# Fitting an antibody to the loops of ribosomal protein eL30

How do you grip a surface where oily side chains lie among exposed backbone groups and charges of both signs? A binder has to cover the hydrophobic parts while finding partners for the polar groups it takes out of water. That is the problem posed by a loop-rich face of our target, the archaeal large ribosomal subunit protein eL30.

Here is the target: MDIDRGIRVAVDTGNVILGSKRTIQSLKLGKGKLVVMASNIPEDLKEDIEYYAKLSEIPVYTHEGTSVELGSVCGKPFTVGALLIQDPGDSTILEMVG

And here is our starting antibody Fv: VH: QVQLVQSGAEVKKPGASVKVSCKASGYTFDKYAINWVRQATGQGLEWMGWIKPGNGDAGYAQKFQGRVTMTRNTSISTAYMELSSLRSEDTAVYYCARHAVTRPSLFLDYWGQGTTVTVSS VL: QSVLTQPPSVSAAPGQKVTISCSGSSSNIGNLGVSWYQQLPGTAPKLLIYDNNKRASGIPDRFSGSKSGTSATLGITGLQTGDEADYYCGTNDFFLDGYTVFGGGTKLTVL

All the structures and binding effects we discuss are computed predictions, and none is measured. Heavy-chain residues carry the prefix H:, light-chain residues carry L:, and target residues have no prefix. Numbering runs sequentially along each chain. Each step makes substitutions in the best design so far, which we call the reference, and is judged against it.

## The heavy chain along target residues 66 to 79

Step 1 is H:D57E/H:H99Q, and it is predicted to improve binding greatly. In CDR-H2, H:D57 forms a salt bridge with the target's K76, and glutamate keeps it with a longer reach. In CDR-H3, H:H99 rests against P77 and hydrogen-bonds to its backbone; glutamine keeps the bond and gives up the packing. Perhaps the more flexible side chains meet the same partners with less strain, though we cannot say which matters more. Both go into the reference.

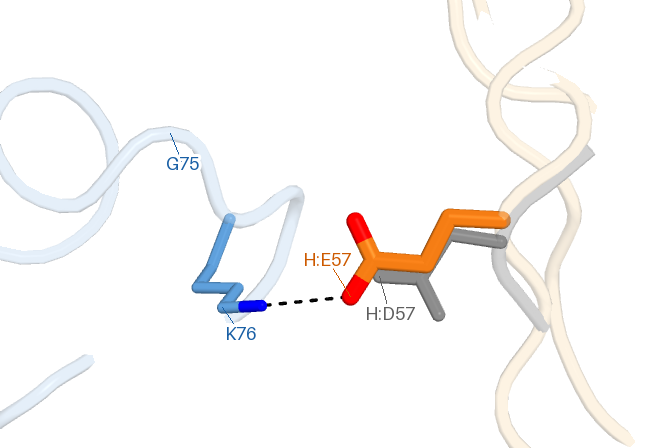
H:D57E beside target G75 and K76, with the old side chain in gray, the new one in orange and the target's residues in blue. The close-ups each come from a single predicted structure, whose polar contacts are dashed; some don't hold up in repeat predictions, and the text doesn't count them.

Step 2, H:R103H/L:F94W, is predicted to impair binding severely. H:R103 in CDR-H3 lies against T66 and E69, forms a salt bridge with E69, and bonds to T66 through its own backbone. L:F94 in CDR-L3 nestles among N40, I41, P42, L45, S67 and G81. The variant cannot be placed reliably on the target, so we can only reason from the old contacts: histidine is short and mostly neutral, and tryptophan may overfill the phenylalanine's niche. We keep the reference.

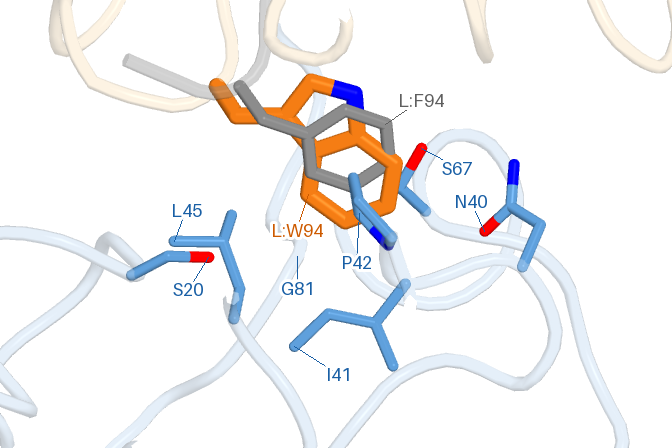
L:F94W among target N40, I41, P42, L45, S67 and G81.

In step 3 we have H:E57F/L:G98L, which is predicted to impair binding sharply. Phenylalanine cannot replace the salt bridge to K76, and leucine adds bulk where L:G98, in CDR-L3, just grazes F78 and T79. Either could be responsible, and the modelled complex is too uncertain to show new contacts. Neither is kept.

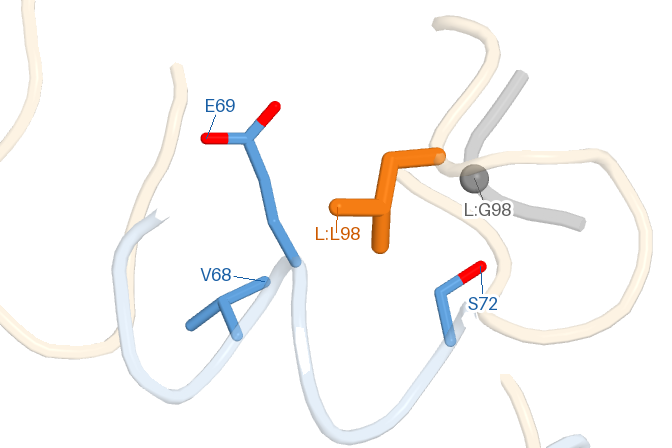
L:G98L with target V68, E69 and S72, the old binder laid onto the new pose.

Step 4 makes a single substitution, H:T102I, and it is predicted to impair binding greatly. This CDR-H3 threonine only brushes V68, and with isoleucine no dependable pose emerges. So faint a contact does not explain the loss, although the hydroxyl might help shape the loop. Threonine stays.

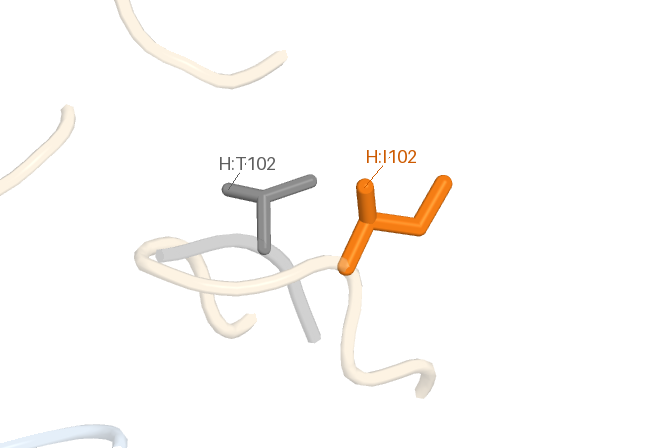
H:T102I, with no target residue near enough to be drawn.

With H:K31L/H:R103G, step 5 is predicted to impair binding heavily. Position H:31, in CDR-H1, makes no lasting contact as either lysine or leucine. At H:103, glycine merely skims T66 and V68, and the salt bridge, packing and backbone hydrogen bond are all gone. That makes the missing arginine the likelier cause, though this pair does not isolate it. We discard both.

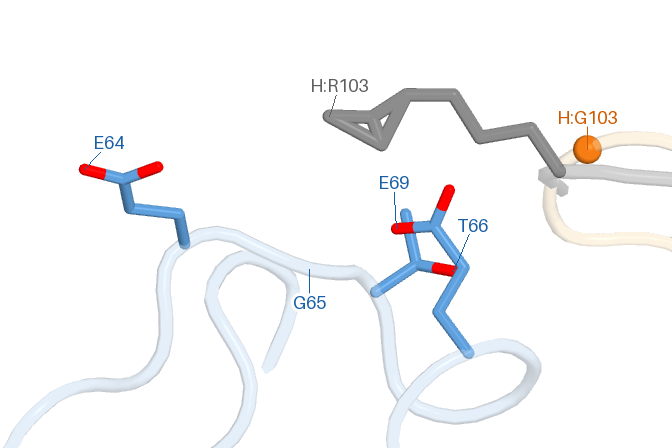
H:R103G beside target E64, G65, T66 and E69.

What about step 6, H:L106W? It is predicted to impair binding severely. The CDR-H3 leucine sits against V68, F78 and T79, a largely nonpolar patch that suits a compact aliphatic side chain. With tryptophan, the antibody's placement becomes uncertain. The indole is probably too large for the space, and we retain leucine.

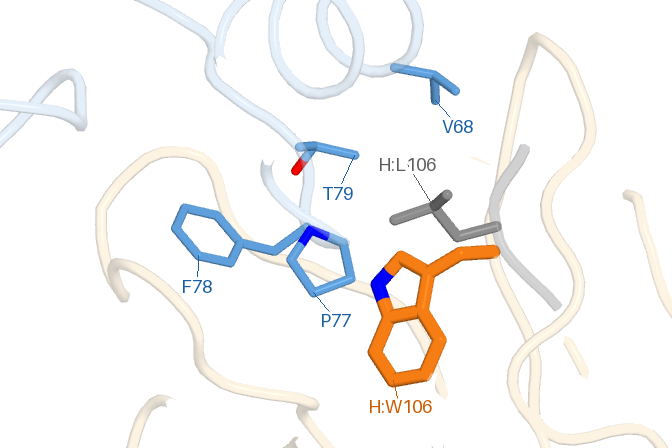
H:L106W with target V68, P77, F78 and T79.

## CDR-L3 and the surrounding loops

Step 7 brings L:F95L/L:D97E, a pair predicted to improve binding by a wide margin. L:F95 leans on L45, in a target helix, and leucine does the same, so this contact does not seem to need a ring. L:D97 lightly touches G19, S20, F78 and T79, while the glutamate has no consistent partner in this model. These contacts leave the gain unexplained. We carry both substitutions forward.

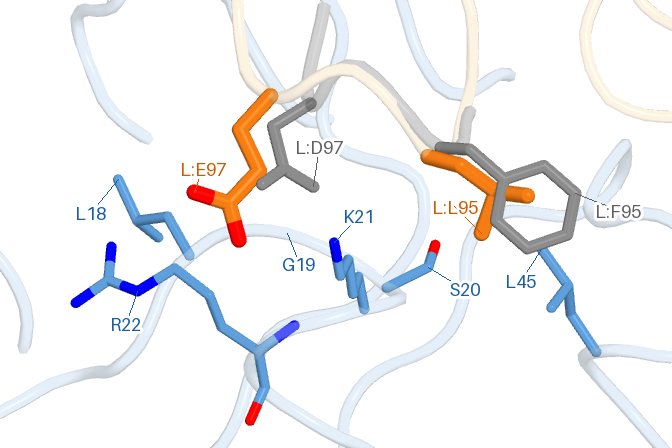
L:F95L and L:D97E near target G19, S20, K21 and L45.

Next is step 8, H:K52S/L:G98S, which is predicted to impair binding. H:K52 in CDR-H2 hydrogen-bonds to the backbone of G75, although it also lies near the positive charge of R8. Serine loses both the repulsion and the bond, and the serine at L:98 loses glycine's faint contact with F78. The lysine's bond may be worth its electrostatic price, but the light-chain change could contribute too. The reference stands.

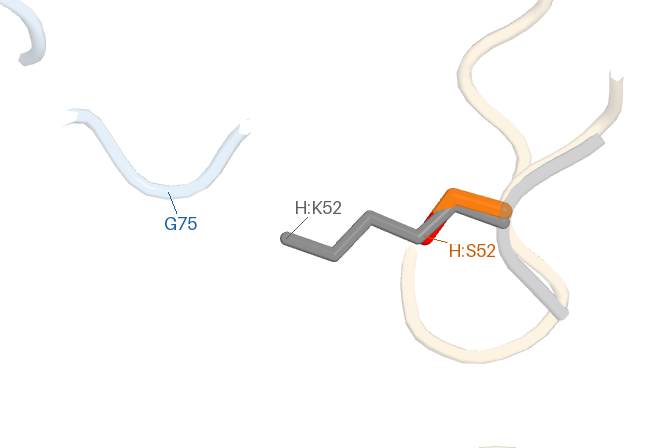
H:K52S beside target G75.

Step 9 combines H:S105V/L:S26T and is predicted to impair binding strongly. Before and after, H:105 in CDR-H3 grazes V68, and L:26 in CDR-L1 grazes P42 and D44. The differences appear nearby: H:P104 now presses on T66, and the backbone of H:R103 loses its hydrogen bond to that residue. This suggests that CDR-H3 shifts, trading a directional bond for less useful packing. Both serines remain.

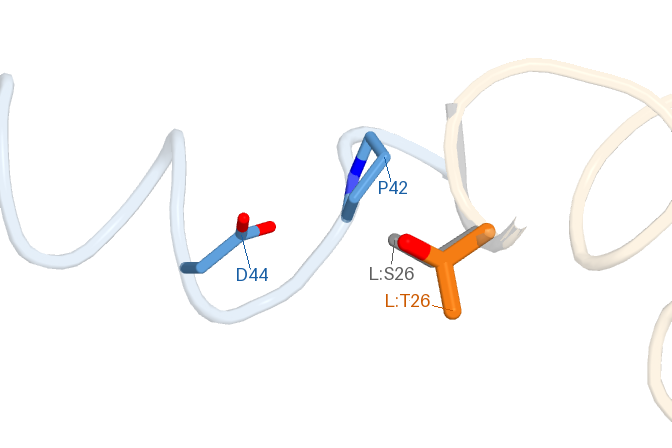
L:S26T near target P42 and D44.

In step 10, H:A33L/L:N31E is predicted to impair binding greatly. H:33 in CDR-H1 still rests on P77, and L:31 in CDR-L1 still rests on P42. However, the backbone bond from L:31 to N40 disappears, and H:K52 loses both its bond to G75 and its closeness to R8. The larger leucine may displace the lysine, or the glutamate may unsettle its own loop. We take neither.

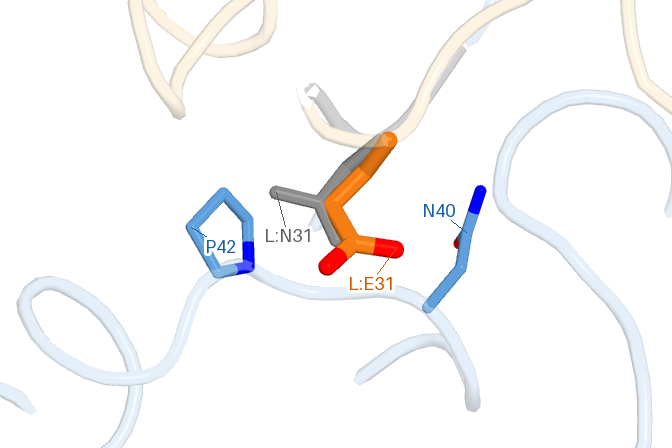
L:N31E beside target N40 and P42.

## Around the target's T66, V68 and F78

Step 11 is H:P104L alone, and it is predicted to improve binding. Proline just reaches V68, and leucine lightly touches both T66 and V68. That is little new contact with which to explain a gain. Replacing proline also frees the backbone next to H:R103, which may let CDR-H3 settle more comfortably. Leucine joins the reference.

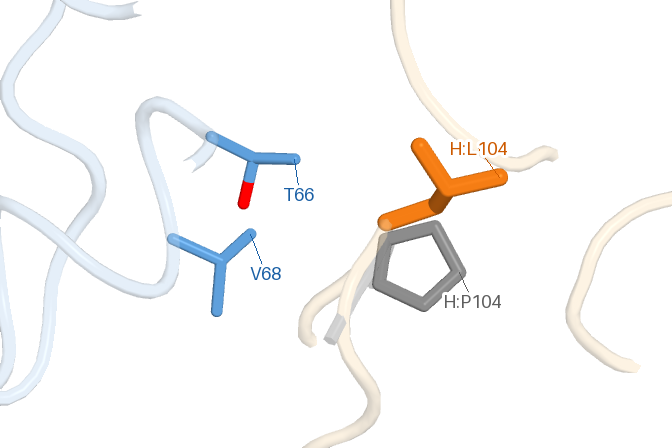
H:P104L near target T66 and V68.

The pair in step 12, H:R103F/L:L32R, is predicted to impair binding severely. Phenylalanine has no charge to offer E69. Meanwhile a long, charged side chain replaces L:L32 of CDR-L1, which sits at the edge of contact with N40, S67 and T79. Either change could upset the fit, but there is no trustworthy pose to inspect. We set both aside.

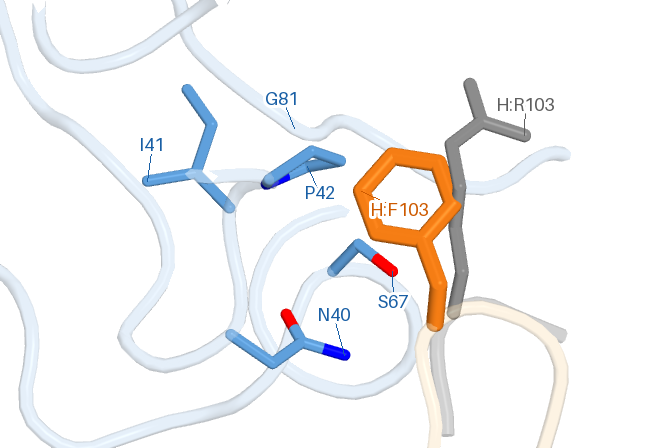
H:R103F with target N40, I41, P42, S67 and G81, the old binder laid onto the new pose.

Step 13, H:W50I/L:G98W, is predicted to impair binding. The broad ring of H:W50 in CDR-H2 covers P77 and F78, whereas isoleucine reaches only P77. The new tryptophan at L:98 does lie against F78, which glycine hardly touches. Elsewhere, H:E57 gains packing against K76, and H:R103 loses its packing against T66. Covering F78 from the light chain apparently does not make up for the losses, so the reference is unchanged.

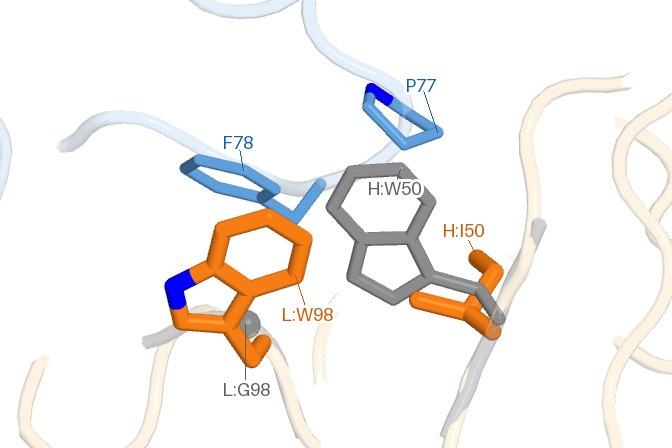
H:W50I and L:G98W around target P77 and F78.

Now take step 14, L:L32Y, which is predicted to impair binding greatly. Where leucine makes only glancing contacts, tyrosine packs against S67 and T79 and hydrogen-bonds to them. But L:E97 loses a hydrogen bond to the backbone of G81, which it makes in the current reference. The ring may win its own contacts by disturbing the fit of CDR-L3, a reason to look beyond the substituted residue. Leucine stays.

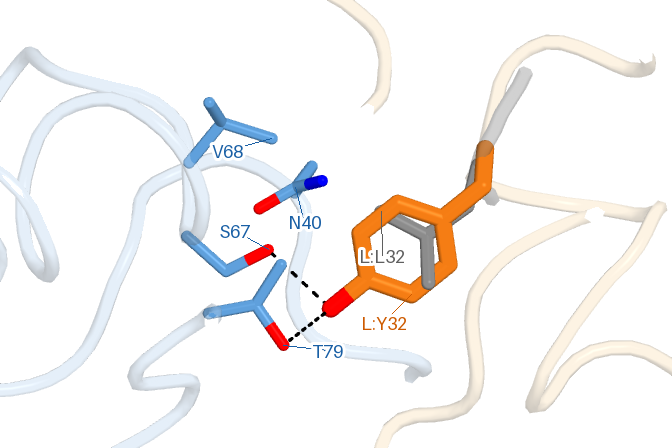
L:L32Y among target N40, S67, V68 and T79.

Step 15 is H:L104I, and it is predicted to leave binding about the same. Both isomers brush T66 and V68. This fits the idea that release from proline, or simply a modest aliphatic side chain, matters more here than the exact branching. We keep leucine.

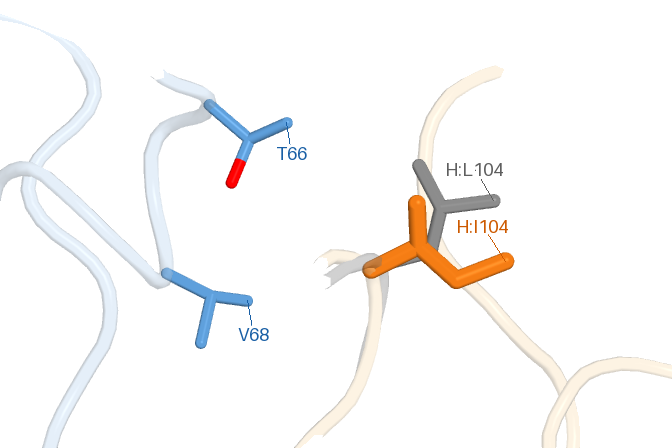
H:L104I near target T66 and V68.

## The interface as a whole

The best design overall is the reference from step 11. It carries H:D57E/H:H99Q/H:P104L/L:F95L/L:D97E, which together are predicted to improve binding greatly over the start, and its interface is modelled with confidence.

Its sequence is: VH: QVQLVQSGAEVKKPGASVKVSCKASGYTFDKYAINWVRQATGQGLEWMGWIKPGNGEAGYAQKFQGRVTMTRNTSISTAYMELSSLRSEDTAVYYCARQAVTRLSLFLDYWGQGTTVTVSS VL: QSVLTQPPSVSAAPGQKVTISCSGSSSNIGNLGVSWYQQLPGTAPKLLIYDNNKRASGIPDRFSGSKSGTSATLGITGLQTGDEADYYCGTNDFLLEGYTVFGGGTKLTVL

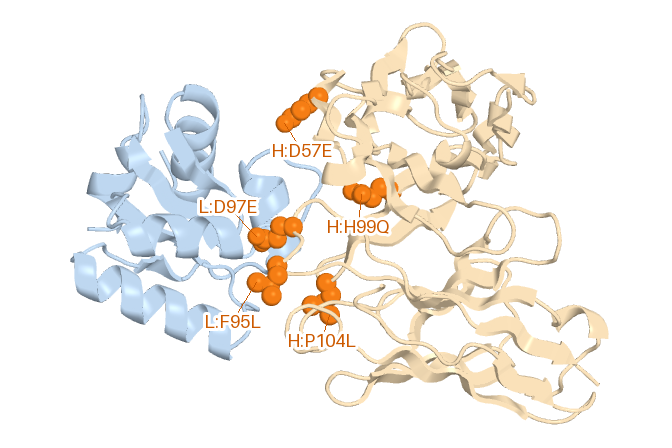
The whole final complex, with the target in pale blue, the binder in pale orange and the side chains that differ from the start as orange spheres.

So what does eL30 want from a binder? Along its G75 to T79 loop, the predictions favor polar side chains with reach: H:K52 for the backbone of G75, an acidic H:E57 for K76, and H:Q99 for the backbone of P77. Beside them, the aromatic H:W50 covers P77 and F78, and the compact H:L106 meets V68, F78 and T79. At T66 and E69 they favor the long, positive H:R103, though its replacements all come paired with another substitution.

On the light chain, the favored arrangement puts L:F94 in the niche around P42, leucine at L:95 against the target's L45, L:N31 at N40 and P42, and L:N92 against T79. In the final model, L:E97 lies on G19 and S20, hydrogen-bonding to the side chain of S20 and the backbones of S20 and G81.

At the margins, the predictions favor leucine or isoleucine over proline at H:104. They argue against tryptophan at H:106, tyrosine at L:32 and isoleucine at H:102, even though the last two replace residues that scarcely meet the target. Above all, they favor keeping the salt bridges and backbone hydrogen bonds, and avoiding bulk that gains new contacts at their expense.